Biochemist: The target is a CRISPR-associated protein from Pyrobaculum aerophilum, possibly just one domain, and the binder is a 63-residue miniprotein.

Target: MIQKEDVVSRAAAVARIAVNVEMAYDVIDELARMPEKYPELFARLSRLISKVARDVDKIINEKRLDAESDKILKNAYKRLSAWPKLLEDLFAELESKDEATRANMIRKFAALAVAPDTLTNKLNKILQG

Starting binder: EREREREREREKEEVIEIAKKRLKIIRKAFSSSSSSDDSFLQKVVEEGVLAMPDVYLALIVLQ

Folding the sequences together gives this model.
């Protein structure tokens, strides 16, 4: 039986996850447009993904999920937790490159990492409808 | 209720298909590259692209 506080807490966590994912995609889009801002934008992207991971982990630790949902969230947590380290490693690699090479790498990253319209529409539905 | 579960399952399948299509695009974009920079960049992009469908699946099951 889910208590009223748990329902409100989960809804808040879901909304935060959706907002932070949308903001992460906005950062990726800005990286494509303004690669020279990469130090700030990579830091912001890493922070946003870590916030999403934390909220997913909180829901897992409530231990109120069925087995299928628990597996889905744990899988999401595993990938979310791994990505900030990879982003930090990419940032360190970019620091070693000349400006032209760095900008090209950033643009390629952003162009391939940007959300397709269909996923963006699903996020908007979750946030509002 | 049964209709809502069918819609949820269709939505999960759609997210999985989107992820598969995006992985094919990424792998094609890197298929001619042998540089270590491109190999690392591909890994970072693929992990991000795979993480987001997993988050969408999580959001679907939490609603």
């Amino acid at each position: 039986m889910i208590q009223k506080e748990d329902v409100v807490s989960r809804a808040a966590a879901v909304a935060r996850i959706a907002v932070n994912v949308e903001m992460a995609y906005d950062v990726i889009d800005e990286l494509a447009r303004m690669p020279e801002k990469y130090p700030e934008l990579f830091a912001r992207l890493s922070r946003l993904i870590s916030k999403v991971a934390r909220d997913v982990d909180k829901i897992i630790n409530e231990k109120r999920l069925d087995a299928e949902s628990d597996k889905i969230l744990k899988n999401a947590y595993k990938r979310l937790s791994a990505w900030p380290k990879l982003l930090e490693d990419l940032f360190a690699e970019l620091e070693s490159k000349d400006e032209a090479t760095r900008a090209n790498m950033i643009r390629k990253f952003a162009a391939l990492a940007v959300a397709p319209d269909t996923l963006t529409n699903k996020l908007n539905k979750i946030l509002q409808g | 209720e049964r209709e809502r579960e069918r819609e949820r399952e269709r939505e999960k399948e759609e997210v999985i298909e989107i992820a598969k299509k995006r992985l094919k695009i990424i792998r094609k974009a890197f298929s001619s590259s042998s540089s270590s920079d491109d190999s690392f960049l591909q890994k970072v992009v693929e992990e991000g692209v795979l993480a987001m469908p997993d988050v969408y699946l999580a959001l679907i099951v939490l609603q």

How does the binder sit?

Structural biologist: Every structure and binding effect here comes from computation, not experiment. The binder's second helix runs along target helices, against L73, L80, W83, L90 and F109. Its first helix meets target L112, L119 and K122. Each variant is compared with the template, the best design so far.

Biochemist: What does Y56Q do in the binder's second helix?

Structural biologist: The tyrosine lies against target L119 and L123 and hydrogen-bonds to the L119 backbone. The variant outperforms the start in silico and becomes the template. Glutamine still touches L119 but bonds to the T118 backbone, and may fit more easily than a rigid ring.

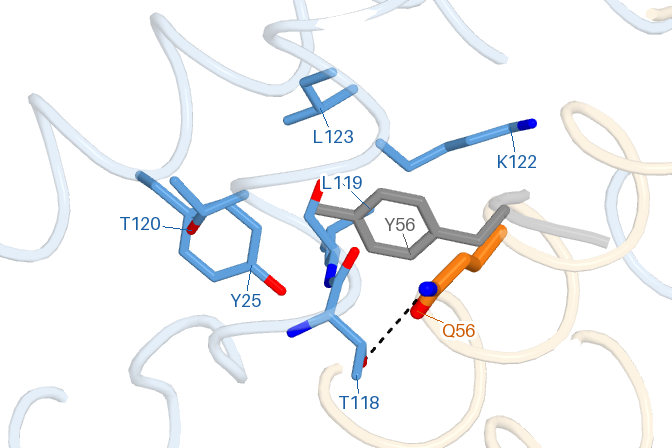
Y56Q near target T118, L119 and L123, with the old side chain gray, the new one orange and target residues blue. Only one of the repeated predictions is pictured each time, with dashes for its possible hydrogen bonds; the text counts only contacts that most of the models share.

Biochemist: And A29L, F40N, E47S and D54M together?

Structural biologist: Binder A29 meets target K108 and L112, F40 grazes L90, and E47 and D54 both form salt bridges with R79. By the model, this variant is far less likely to bind. N40 and S47 make hydrogen bonds, but both R79 bridges vanish, a plausible cost, though no single replacement can be blamed.

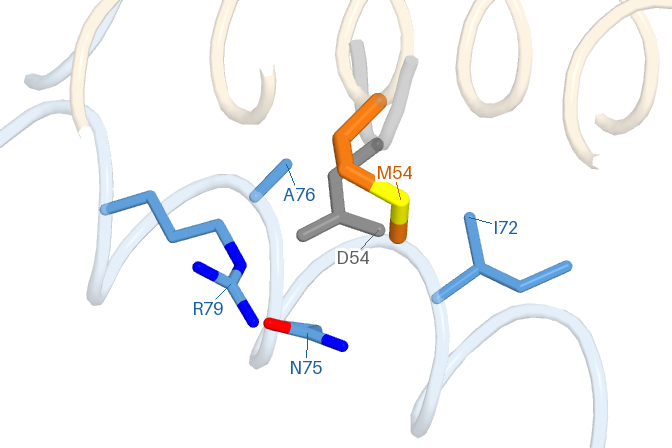
D54M beside target N75, A76 and R79.

Biochemist: What about V49Q?

Structural biologist: The valine only brushes target L112. Glutamine underperforms badly in silico, with no reliable placement of the binder. So faint a contact doesn't explain that; perhaps the valine supports the binder's own fold.

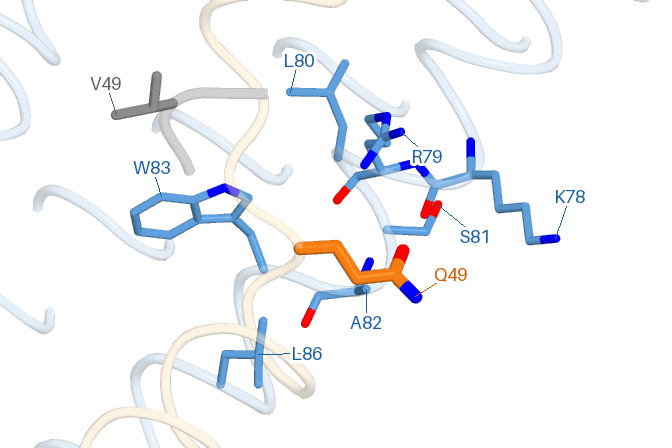
V49Q laid onto the template's pose, near target R79, W83 and L86.

Biochemist: Suppose we combine K12R, D37S, V55I and A58L.

Structural biologist: Binder K12 pairs with target E68, and D37 pairs with K97 while sitting near the like-charged E93. V55 touches L80, and A58 touches L73. The combination heavily underperforms the template in silico. R12 keeps its bridge, S37 bonds to E93 and K97, and I55 and L58 reach additional hydrophobic residues. Those two might crowd the interface, but the contacts leave the cause open.

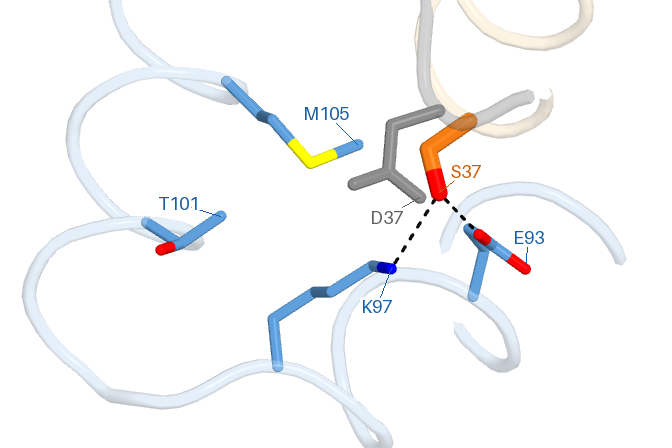
D37S with target E93, K97 and M105.

Biochemist: How about E14L, F40L, Q56L and L62K?

Structural biologist: Binder E14 and Q56 meet target T118, F40 grazes L90, and L62 nestles among R10, V14, I59 and L73. Binding is much less likely, by the model. L40 and L56 find hydrophobic partners, while L14 has no lasting contact. K62 leaves the hydrophobic patch and puts positive charge near target R10, making it a suspect.

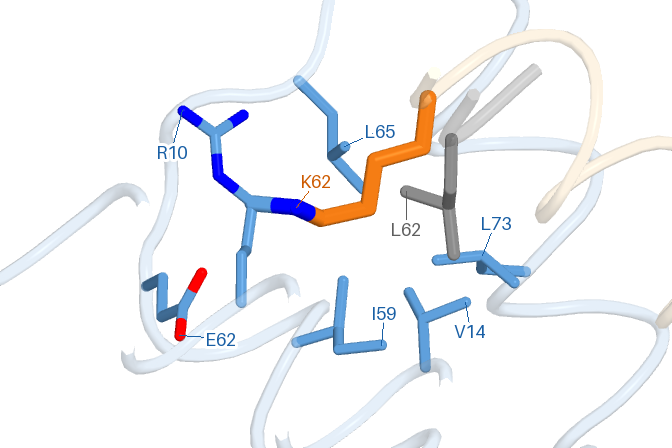
L62K among target R10, V14, I59, L65 and L73.

Biochemist: What happens with A29S alone?

Structural biologist: The alanine rests on target L112, with a backbone hydrogen bond to K108. The variant ties in silico, so the template stays. Serine keeps both contacts, suggesting that either small residue fits.

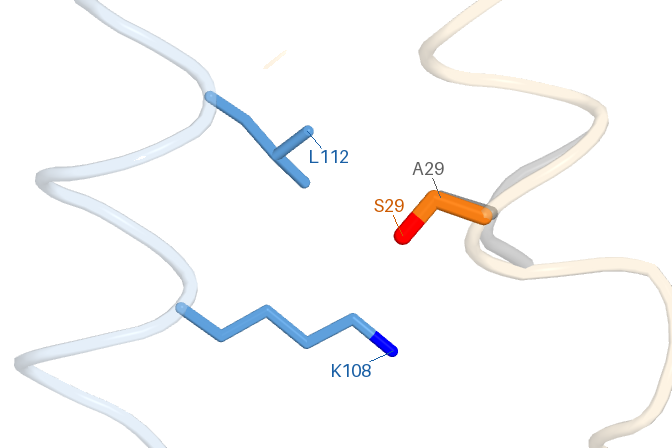
A29S next to target K108 and L112.

Biochemist: And Q56L by itself?

Structural biologist: The glutamine bonds to the target's T118 backbone and touches L119. By the model, leucine is about as likely to bind, and it isn't adopted. It lies against L119, K122 and L123, so hydrophobic contact apparently offsets the lost bond. That also points to the other replacements in the L62K combination as the source of its decline.

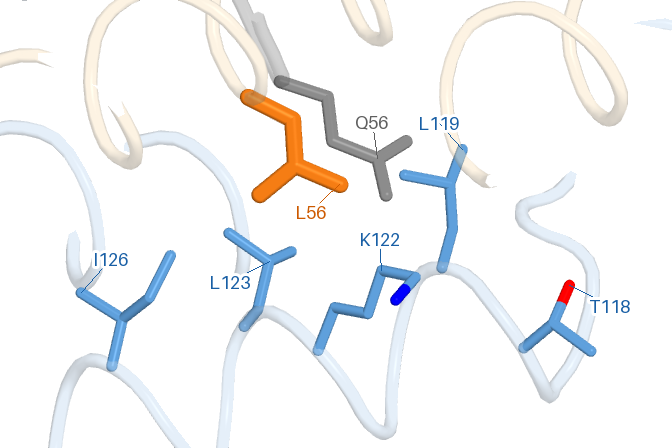
Q56L near target T118, L119, K122 and L123.

Biochemist: What of I18F, E47Y, G48F and Q56M?

Structural biologist: Binder I18 and Q56 meet target T118, E47 bridges to R79, and G48 skims W83. This set underperforms in silico. F48 reaches target Y25, I28, I49, W83 and A113, but Y47 gives up the salt bridge, and binder R22 loses its bond to the V114 backbone. The added bulk may disturb more than it fills.

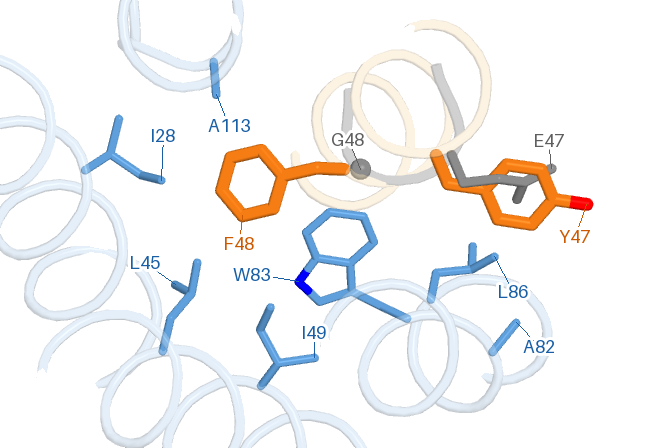
E47Y and G48F around target I49, A82, W83 and L86.

Biochemist: How does M52I fare?

Structural biologist: The methionine lies against target Y25. Isoleucine is far less likely to bind, by the model. It still touches Y25, so the contacts offer little explanation; possibly a branched side chain fits worse than a flexible one.

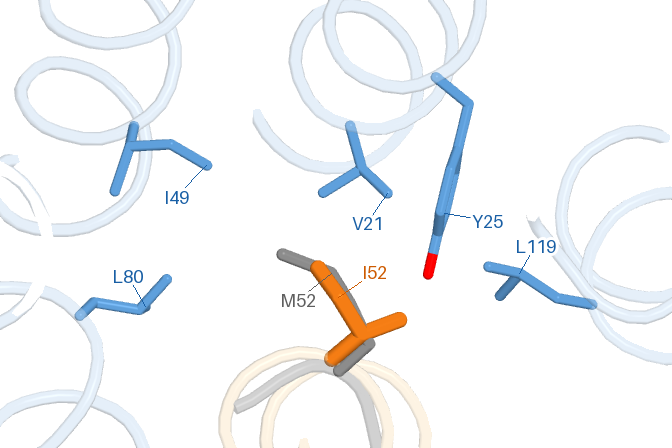
M52I near target V21, Y25 and L119.

Biochemist: Now take A29S, D37S, F40L and A51M.

Structural biologist: Binder A29 rests on target L112, D37 sits by E93 and K97, F40 grazes L90, and A51 touches only R79. In silico this variant outperforms the template and takes its place. S37 bonds to E93 and K97 without charge repulsion, L40 covers D89, L90 and E93, and M51 extends to I49, L80 and W83. A29S alone was neutral, so the other three probably carry the gain, though none is isolated and D37S and F40L also appear in losing combinations.

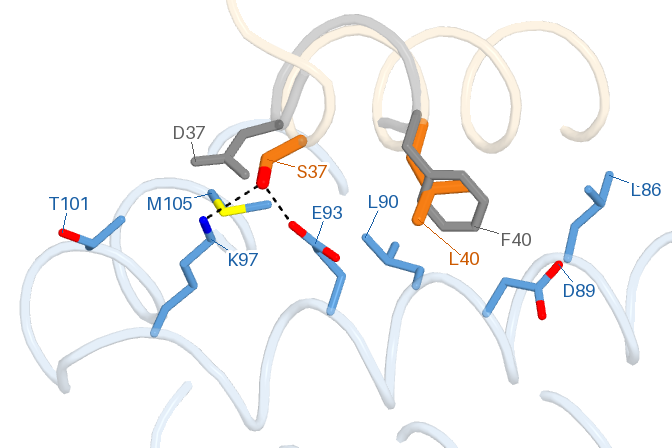
D37S and F40L facing target D89, L90, E93 and K97.

Biochemist: What comes of L40P, E47D, L50Q and Q63H?

Structural biologist: Binder L40 covers target D89, L90 and E93, E47 and L50 engage R79, and Q63 touches I126. The variant underperforms sharply in silico. Most of those contacts persist, but H63 leaves I126 and binder S37 loses E93. Proline lacks the backbone hydrogen that a helix needs, so P40 may distort this stretch.

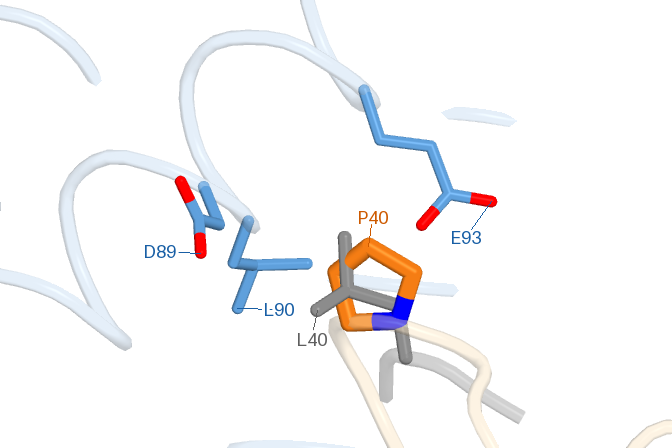
L40P against target D89, L90 and E93.

Biochemist: And I26Y, in the first helix?

Structural biologist: The isoleucine leans on target L112. With tyrosine, the design is less likely to bind, by the model. The ring finds no stable target partner, suggesting that a compact aliphatic side chain suits this spot better.

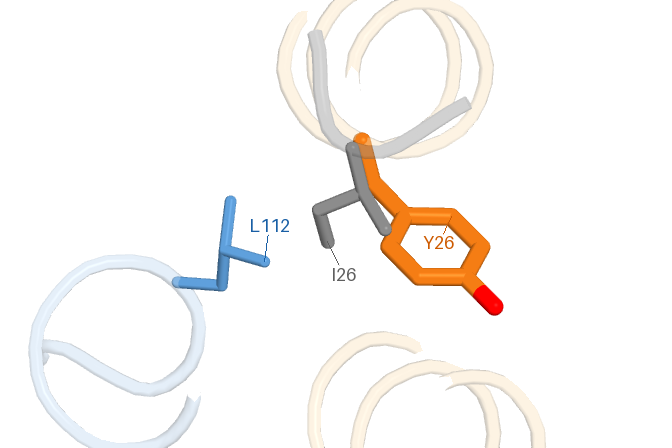
I26Y beside target L112.

Biochemist: What about K12W, L40M, V44L and M51F?

Structural biologist: Binder K12 pairs with target E68, L40 covers L90, V44 sits among W83, L86, L90 and F109, and M51 also meets W83. The variant underperforms severely in silico. No trustworthy complex emerges, so new contacts can't be read. Enlarging both 44 and 51 might overfill the space around W83.

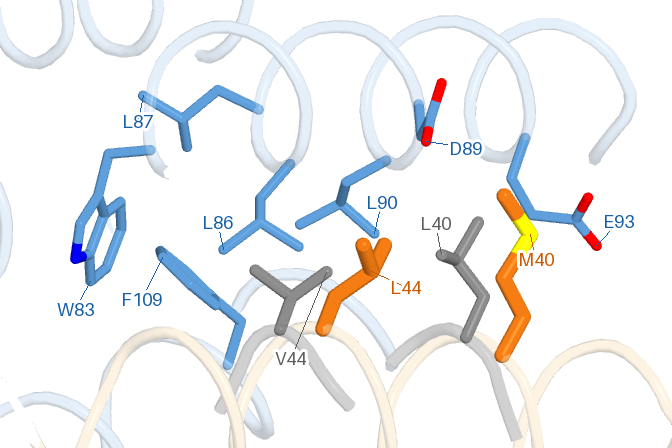
V44L and L40M near target W83, L86, L90 and F109.

Biochemist: How does V45L compare?

Structural biologist: The valine contacts target F109 and L112. The chance of binding is essentially unchanged, by the model, and valine stays. Leucine adds A113, but binder I26 and F30 lose L112, so the changes may cancel.

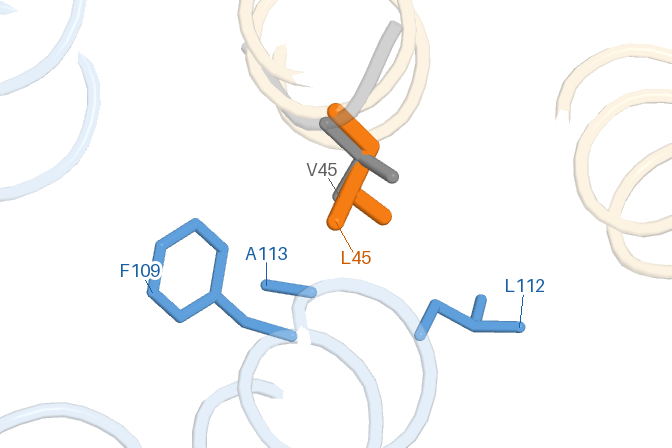
V45L with target F109, L112 and A113.

Biochemist: What does P53A do?

Structural biologist: This proline sits within the second helix and has no persistent target contact. Alanine outperforms it in silico, giving a new template. It has no target contact either, while neighboring binder M52 shifts from target L119 to V21. A more regular helix is a plausible reason.

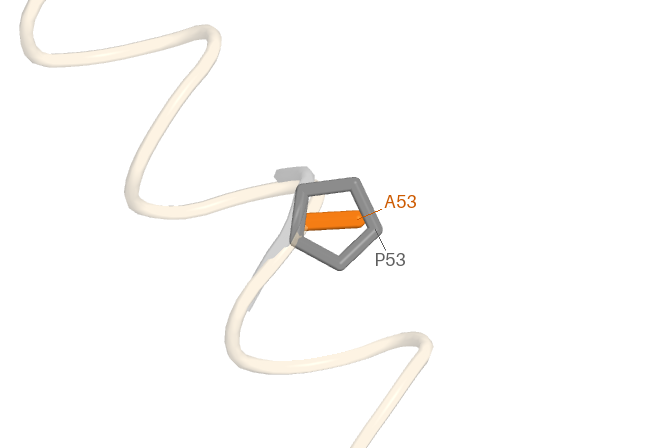
P53A, with no target residue close enough to draw.

Biochemist: And V61I?

Structural biologist: The valine touches target S69 and I72. Isoleucine performs comparably in silico and isn't carried forward. It meets the same two residues, so its extra carbon seems to add little.

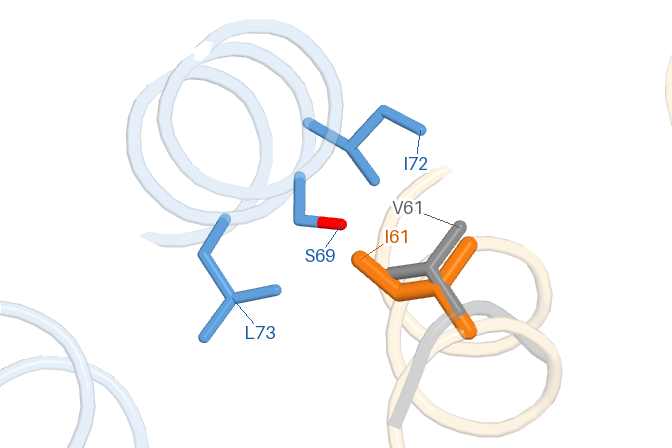
V61I near target S69, I72 and L73.

Biochemist: What about A58P?

Structural biologist: The alanine sits against target L73. By the model, proline makes binding less likely. It adds I72, but binder D54 loses N75, V61 loses S69, and Q56 loses its T118 backbone bond, consistent with a distorted helix.

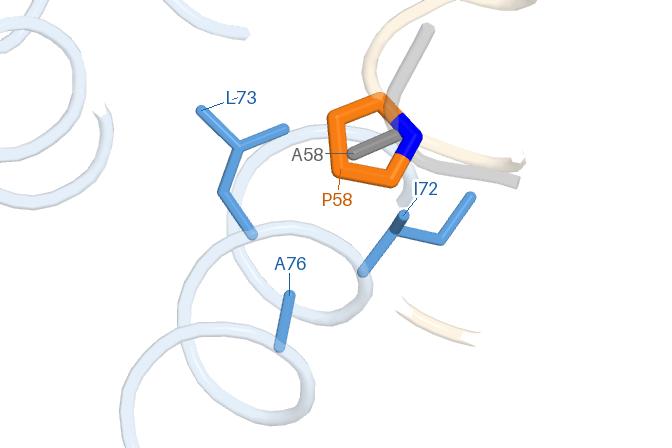
A58P beside target I72, L73 and A76.

Biochemist: Which design comes out best overall?

Structural biologist: The one carrying A29S, D37S, F40L, A51M, P53A and Y56Q. It far outperforms the start in silico, and its interface is predicted with confidence.

Final binder: EREREREREREKEEVIEIAKKRLKIIRKSFSSSSSSSDSLLQKVVEEGVLMMADVQLALIVLQ

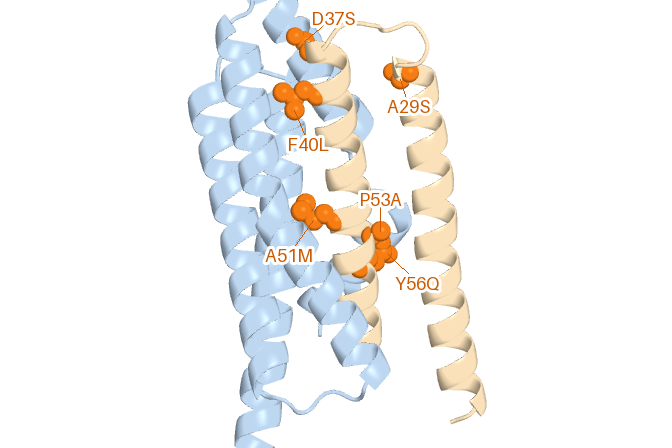
The final complex, with the target pale blue, the binder pale orange and side chains that differ from the start as orange spheres.

Biochemist: So what does this target want from a binder?

Structural biologist: The predictions favor a regular second helix with a largely aliphatic face. Binder L40, L41, V44 and V45 cover the target's L90 and F109 region, M51 reaches W83, flexible M52 meets Y25, and L62 sits by V14 and I59. From the first helix, I26 and F30 cover target L112.

Around that face, the favored designs keep acids at binder 47 and 54 for target R79, R22 for the L112 and V114 backbone, and serine at 37 between E93 and K97. Position 56 takes glutamine or leucine, 29 alanine or serine, and 45 and 61 tolerate slight enlargement.

The predictions disfavor proline at 53 or 58, tyrosine at 26 or 56, glutamine at 49 and isoleucine at 52. With less certainty, since they appear only in combinations, they also argue against proline at 40, lysine at 62, losing the R79 bridges, and enlarging both 44 and 51.